Scientist: The surface this minibinder covers on its target, ribosome-binding factor A from Chloroflexota, is a helix rich in basic residues, a neighbouring strand and nearby loops.

The target sequence is: MNRRMDRVNMLVRQEISRILAVEMNDPRLSSLISITEVRTSRDLRSAKVYFSVFGDQDAKQDAQAALESAGGYIHRTMKRNLKLKFAPFLSFQLDESIEQGADMLDLIGRNPPRDLHDEAL

The starting binder is: SEELEERAERYSKKLKREGARALERVEEAEEEGEIEDADELADEIYRIMNLPYEKMAPELYELVRRLGYDDIADEVKRIMDEFEEEAEEIRSR

Here is the predicted structure of the unmutated complex.
Amino acid sequence: MNRRMDRVNMLVRQEISRILAVEMNDPRLSSLISITEVRTSRDLRSAKVYFSVFGDQDAKQDAQAALESAGGYIHRTMKRNLKLKFAPFLSFQLDESIEQGADMLDLIGRNPPRDLHDEAL
Amino acid sequence: SEELEERAERYSKKLKREGARALERVEEAEEEGEIEDADELADEIYRIMNLPYEKMAPELYELVRRLGYDDIADEVKRIMDEFEEEAEEIRSR
Repeated sequence: MNRRMDRVNMLVRQEISRILAVEMNDPRLSSLISITEVRTSRDLRSAKVYFSVFGDQDAKQDAQAALESAGGYIHRTMKRNLKLKFAPFLSFQLDESIEQGADMLDLIGRNPPRDLHDEAL
Repeated sequence: SEELEERAERYSKKLKREGARALERVEEAEEEGEIEDADELADEIYRIMNLPYEKMAPELYELVRRLGYDDIADEVKRIMDEFEEEAEEIRSR
């Protein structure tokens, strides 16, 4: 069960990263956004998508707004490319903890935000 | 008030769960051939779910009522009624 959700989270993360890198022409999205973690709800209806942005506060705000505006496009592109009948609703959240851990071992350990299934958002 | 804003955020999360359920239904309806183009509806759901509570709640309710998703509409209405009841209690203090 954890392996299934880990695989789902990995597939979603990889595909959203690919969409941002090669299928978007929005300059707010094309530079320095990294998808750091995905937490998909157990019923597969929602996914919390954590991202980091290299840049100042304006760049972070622009990235948040651009991701939210493109949510429907990212959703259907991911659905098509992964051949899903249903894709989860995507919520985007800035992950500021990565900046702290980048120097200290690539603290890849998951921040303890809750899964969307718990409705902790 | 700050307390009302905190409650609005909590209830927005409840509405987002219902929005995700509506999105699943729209995609299911397209897969079953009941609608031809779910993309416009999905974009509308994404737009609504990024609104603040005051705008999100009535727009989501109207959308799911229009789509005939009565069980989702009933849950959205219950969430709205709960929020209003709590907001009235806060105002009465």

Colleague: Every structure and binding outcome here is a prediction from a modelled interface, not a measurement.

Scientist: The start is our baseline. Its Asp39 and Asp43 both form salt bridges with target Arg76. How does Asp39Glu/Asp43His compare?

Colleague: It probably outperforms the start, and becomes the baseline. Glu39 bridges to target Arg76 and Arg80, while His43 lies against target Gly72 and Tyr73. Binder Glu27 and Glu30 also pair with Arg76. This mutant alone cannot tell us which mutation helps.

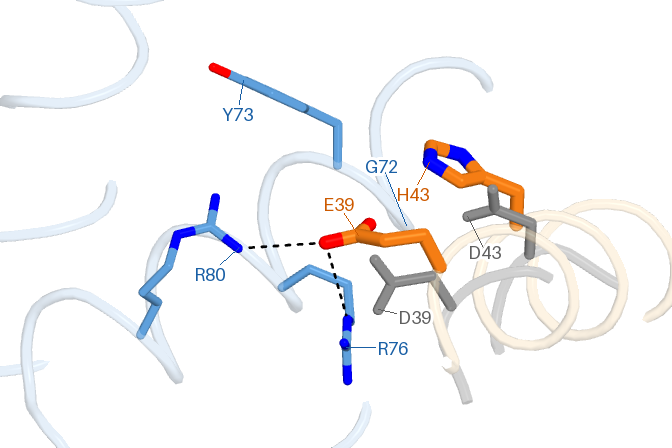
Asp39Glu/Asp43His beside target Gly72, Tyr73, Arg76 and Arg80, with old side chains gray, new ones orange and target residues blue. Here and below, any dashes link polar atoms that lie close in one sampled model; the text follows the consensus of the predictions, so the two can differ.

Scientist: Binder Glu30 now pairs with target Arg76. Does Glu30Asp improve binding, or is it a liability?

Colleague: It's predicted to be a serious liability. Asp30 keeps the salt bridge, but binder Ala20 and Leu23 lose target Phe89, and Glu39 loses target Arg80. Reaching the arginine with a shorter acid may pull the binder out of position.

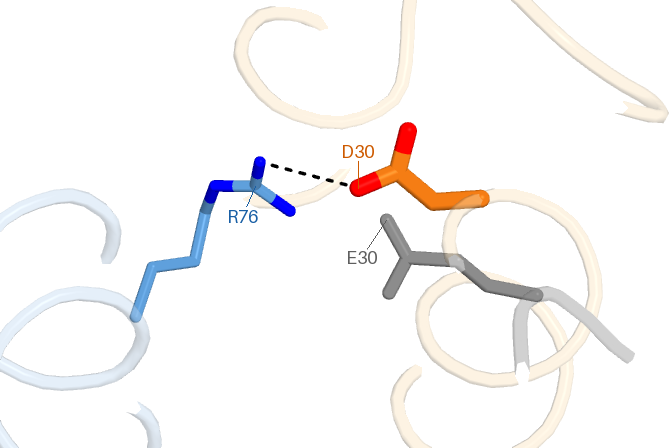
Glu30Asp beside target Arg76.

Scientist: Binder Asn50 rests on target Glu68 and hydrogen-bonds to its backbone. Give me a call on Asn50Asp: keep, cut, or indifferent?

Colleague: Cut; predicted binding worsens sharply, and no reliable bound arrangement emerges. Aspartate cannot donate a hydrogen bond as the amide can, and it brings negative charge near a glutamate, so both effects may count.

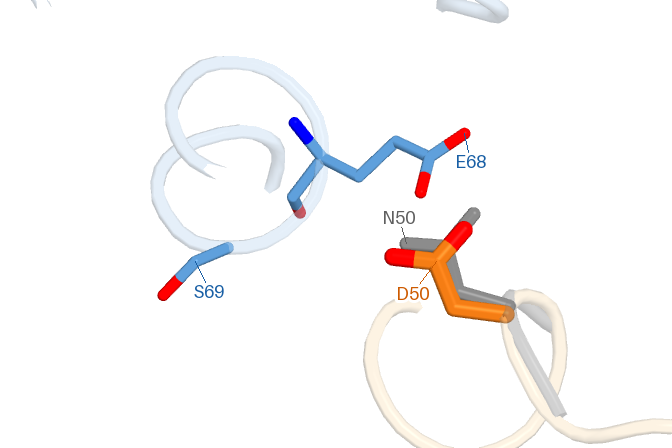
Asn50Asp laid onto the baseline pose, with target Glu68 and Ser69.

Scientist: Binder Glu27 hydrogen-bonds to the target's His75, pairs with its Arg76 and lies against its Lys79. How does Glu27Ala alter the interaction?

Colleague: The modelled interaction is greatly diminished, and the binder's placement becomes uncertain. A methyl group offers neither the charge nor the reach that this basic patch seems to need.

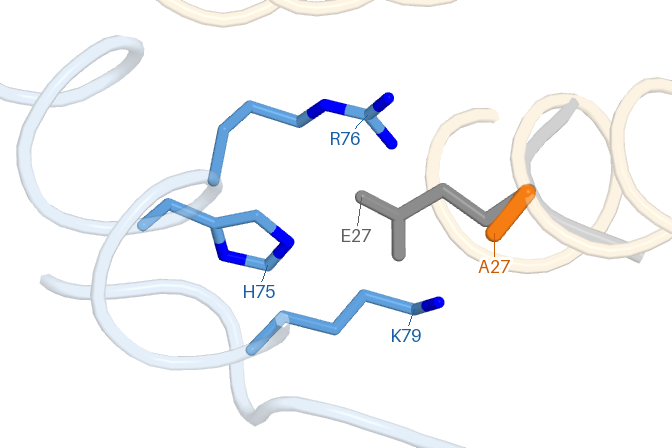
Glu27Ala superimposed on the baseline pose, with target His75, Arg76 and Lys79.

Scientist: Binder Arg17 only grazes target Leu121. Binder Tyr46 covers target Gly71, Gly72, His75, Phe89 and Leu90, hydrogen-bonding to His75 and the Leu90 backbone. Does Arg17Met/Tyr46Lys push affinity up or down?

Colleague: Far down, in the prediction, with no trustworthy complex to inspect. I suspect the replacement of a broad ring by a flexible positive chain near a basic helix, but this mutant doesn't separate the two mutations.

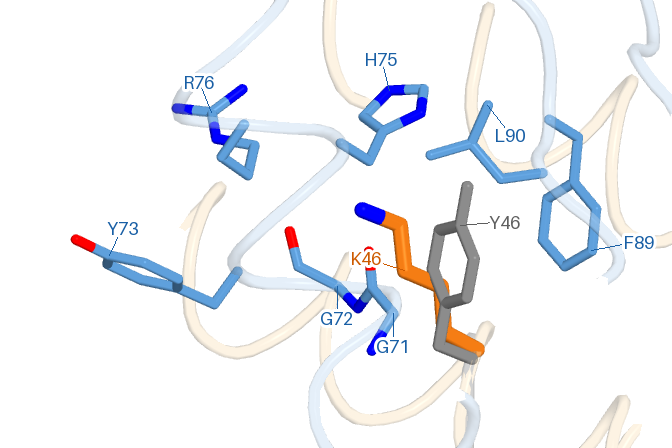
Tyr46Lys placed on the baseline pose, with target residues including Gly71, Gly72, His75, Phe89 and Leu90.

Scientist: Suppose the baseline acquires Glu27Trp, replacing the acid that meets target His75, Arg76 and Lys79. Which way would binding move?

Colleague: Steeply downward, most likely. The binder finds no convincing position. Since both small alanine and bulky tryptophan fare badly, the missing carboxylate is the simplest shared explanation.

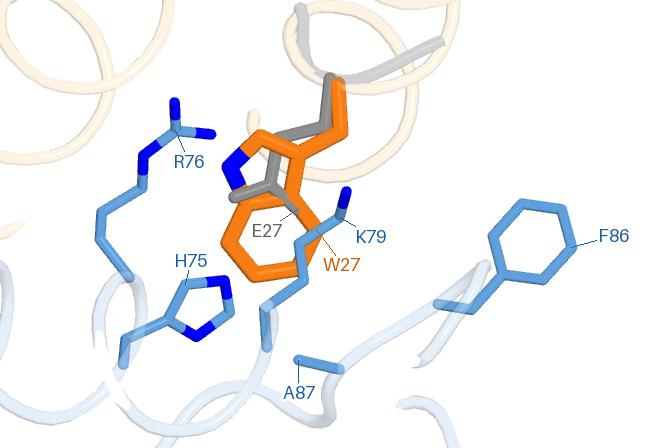
Glu27Trp laid onto the baseline pose, with target His75, Arg76, Lys79, Phe86 and Ala87.

Scientist: How does Asn50His compare with the baseline? It replaces the binder amide that bonds to the backbone of target Glu68.

Colleague: It probably underperforms by a wide margin, and its docking is unresolved. Histidine can donate a hydrogen bond, but its ring is larger and differently shaped. Together with the aspartate result, that suggests this site needs a compact, precisely placed donor.

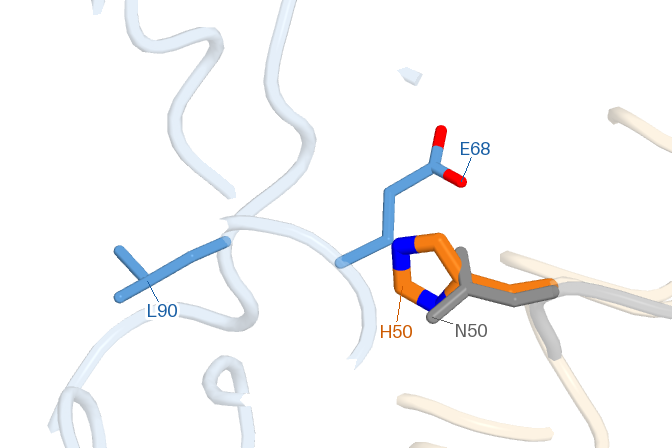
Asn50His superimposed on the baseline pose, with target Glu68 and Leu90.

Scientist: Binder Tyr46 spans the target's helix and strand, from Gly71 and Gly72 across to Phe89 and Leu90. Is Tyr46Asn an improvement or a liability?

Colleague: A major predicted liability, leaving no dependable pose. Glycines leave the helix backbone exposed for a flat ring to lie on. Asparagine is probably too short to cover that surface and reach the tyrosine's hydrogen-bond partners.

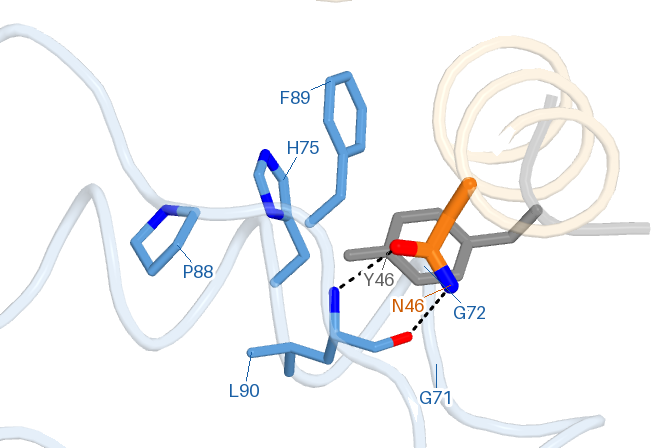
Tyr46Asn with target Gly71, Gly72, His75, Pro88, Phe89 and Leu90.

Scientist: Binder Ala42 sits against target Arg76. Keep, cut, or indifferent on Ala42Phe?

Colleague: Cut; computed binding worsens. Phe42 touches target His75 as well as Arg76, but binder Leu23 loses its contacts with target His75 and Phe89. The large, rigid ring may gain its place by displacing useful packing nearby.

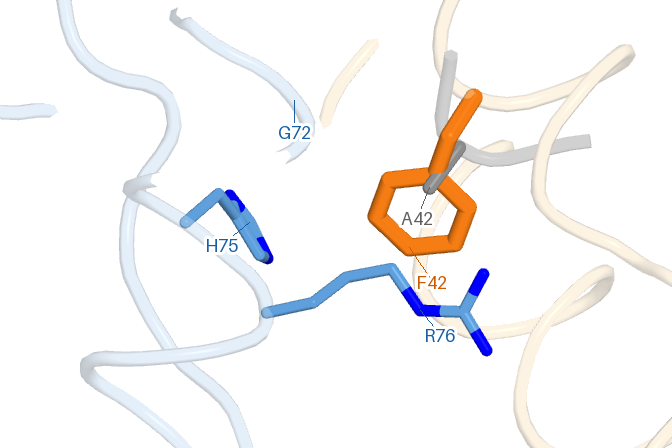
Ala42Phe with target Gly72, His75 and Arg76.

Scientist: Binder Glu39 forms salt bridges with target Arg76 and Arg80. What does Glu39Gln do to the interaction?

Colleague: It is expected to be much diminished. Gln39 only brushes Arg76, binder Glu27 loses its bridge to that arginine, and binder His43 leaves target Tyr73. Glutamine is nearly the same size as glutamate, which points to charge as the important property.

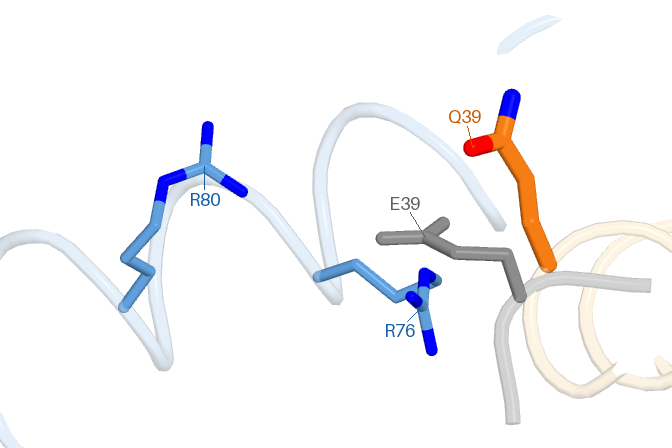
Glu39Gln with target Arg76 and Arg80.

Scientist: Binder Glu30 pairs with target Arg76, while the binder's own Glu75, on its fourth helix, makes no lasting target contact. Does Glu30Asp/Glu75Ala send affinity up or down?

Colleague: Well down, by prediction. Asp30 holds Arg76 and Ala75 still has no steady partner, but binder Glu39 loses its Arg76 bridge, and binder Ala20 and Leu23 leave target Phe89. Glu30Asp is damaging alone, so it could account for this.

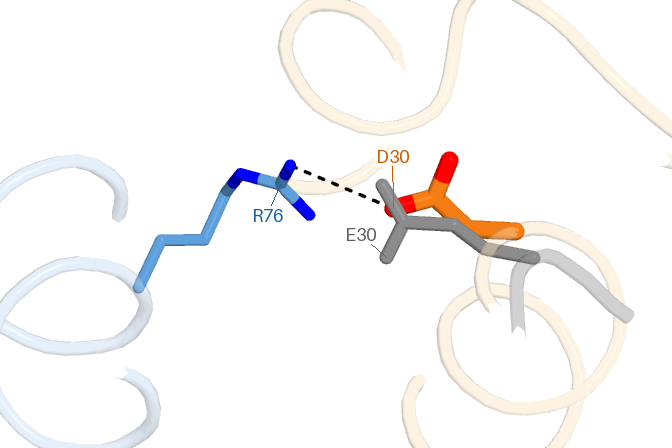
The Glu30Asp mutation of this pair, with target Arg76.

Scientist: Binder Met49 leans on target Phe89. If the baseline acquires Met49Ala, where does binding go?

Colleague: Sharply downward, most likely, with no well-defined complex. Methionine's long, flexible side chain can mould itself to an aromatic ring, whereas alanine probably leaves that hydrophobic surface uncovered.

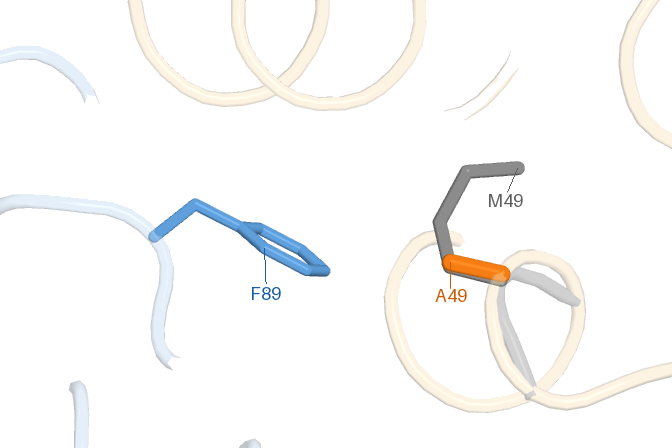
Met49Ala placed on the baseline pose, with target Phe89.

Scientist: Evaluate Glu39Tyr/Met49Val. It changes both the binder acid facing target Arg76 and Arg80 and the methionine on target Phe89.

Colleague: It probably falls far short of the baseline, and the binder cannot be placed reliably. Tyrosine lacks the negative charge, and valine is shorter than methionine and less suited to a helix. Either mutation, or both, could be responsible.

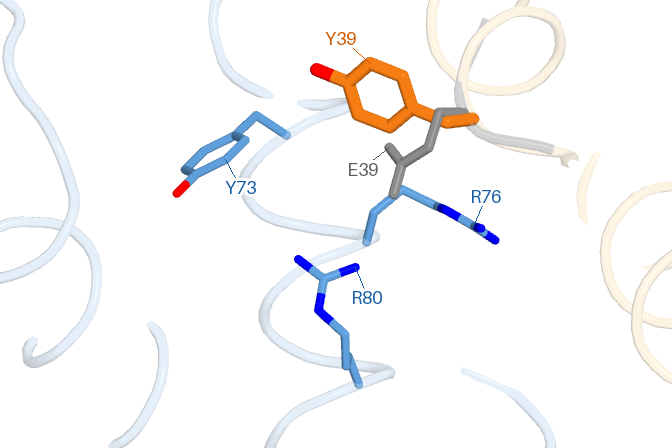
Glu39Tyr laid onto the baseline pose, with target Tyr73, Arg76 and Arg80.

Scientist: Binder Glu39 lies along target Arg76 and pairs with it and Arg80. Does Glu39Asp help or hurt?

Colleague: It improves predicted binding and becomes the baseline. Asp39 keeps the salt bridges, though it no longer lies along Arg76. Perhaps the shorter acid gives up less freedom on binding. This restores the starting residue, leaving Asp43His as the only difference from the start, so the histidine earns the credit for the earlier gain.

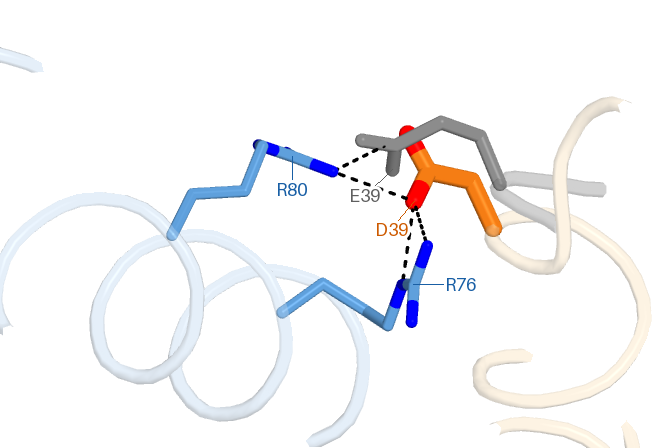
Glu39Asp with target Arg76 and Arg80.

Scientist: Binder Tyr46 covers the target's glycines and bonds to its His75 and Leu90. What's your call on Tyr46Met?

Colleague: Cut; modelled binding is far worse, with no credible docking. Methionine is hydrophobic but has neither ring nor hydroxyl. Like the other replacements here, it suggests that the site needs flat packing and hydrogen bonding together.

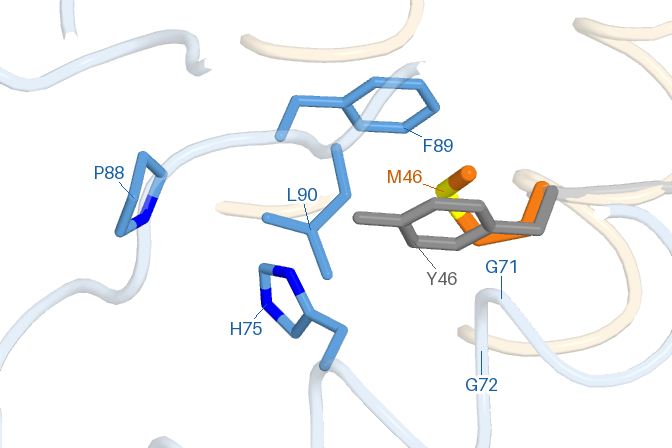
Tyr46Met superimposed on the baseline pose, with target Gly71, Gly72, His75, Pro88, Phe89 and Leu90.

Scientist: Binder Ala38 just skims target Arg76. How does Ala38Ser change the interaction?

Colleague: The computed interaction is greatly diminished. Ser38 has no persistent target contact, and binder Ala20 shifts from target Phe89 to Arg45. Those small changes don't explain so large a loss.

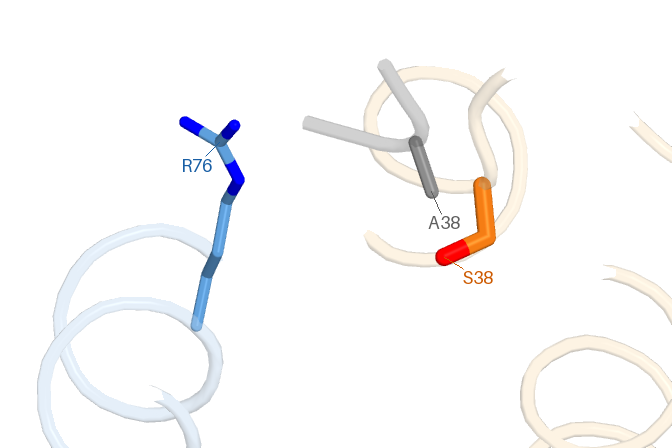
Ala38Ser beside target Arg76.

Scientist: At that same binder alanine, on the fringe of target Arg76, does Ala38Tyr move affinity up or down?

Colleague: Predicted affinity drops a long way, and the bound position is unclear. Tyrosine may simply be too large. Both it and serine also favor helices less than alanine does, so this position may support the binder's own shape.

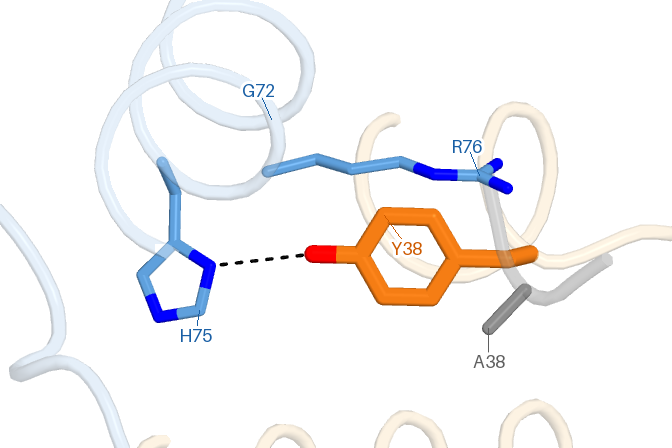
Ala38Tyr with target Gly72, His75 and Arg76.

Scientist: Imagine the baseline acquires Ala42Ile, at the alanine resting on target Arg76. Which direction would binding take?

Colleague: Upward, most likely, and this mutant becomes the baseline. Ile42 fits against target His75 and Arg76, and binder Leu23 keeps the contacts it loses with phenylalanine. Isoleucine seems to fill the space without crowding. The gain comes although binder Asp39 loses target Arg80 and binder Asn50 loses its hydrogen bond to target Glu68.

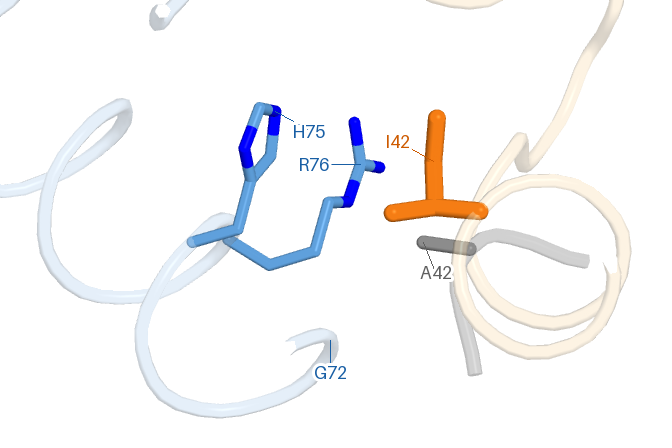
Ala42Ile with target Gly72, His75 and Arg76.

Scientist: Binder Leu23 nestles against target His75 and Phe89. How does Leu23Thr measure up?

Colleague: It probably matches the baseline, which stays as it is. Thr23 makes only glancing contact with target His75, Ala87 and Phe89. Meanwhile binder Glu30 gains a salt bridge to target Lys79, and binder Asp39 regains target Arg80, which may offset the lost packing.

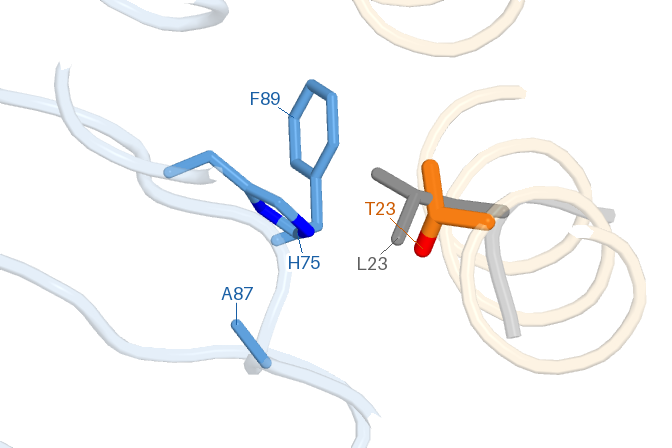
Leu23Thr with target His75, Ala87 and Phe89.

Scientist: Which design comes out best overall?

Colleague: The one carrying Ala42Ile/Asp43His. It is predicted to bind far better than the start, and its interface is modelled with confidence.

Its sequence is: SEELEERAERYSKKLKREGARALERVEEAEEEGEIEDADELIHEIYRIMNLPYEKMAPELYELVRRLGYDDIADEVKRIMDEFEEEAEEIRSR

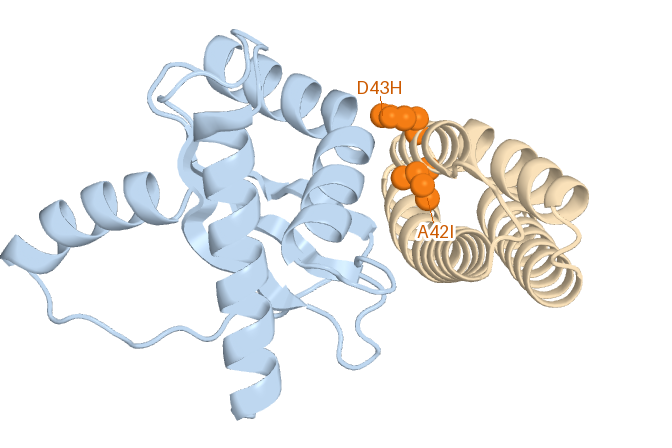
The whole final complex, with the target pale blue, the binder pale orange and the changed side chains, Ile42 and His43, as orange spheres.

Scientist: So what does this target want from a binder?

Colleague: The predictions favor a closely packed centre with acids alongside it. On the binder's second helix, Tyr46 lies over the target's glycines and hydrogen-bonds to its His75 and Leu90, while Met49 supplies a long hydrophobic chain for target Phe89. Histidine is preferred to aspartate at binder position 43, against target Gly72 and Tyr73. Position 42 suits a medium-sized hydrophobic residue, isoleucine, and position 50 suits asparagine, beside target Glu68.

Around target Arg76, the predictions favor negative charge at particular lengths: glutamate at binder positions 27 and 30, and aspartate at 39. They argue against neutralizing binder position 27 or 39, shortening Glu30 or Met49, putting phenylalanine at 42, or replacing Tyr46 or Asn50. Binder Leu23 tolerates threonine despite its contacts, whereas Ala38, which hardly meets the target, is best left as alanine.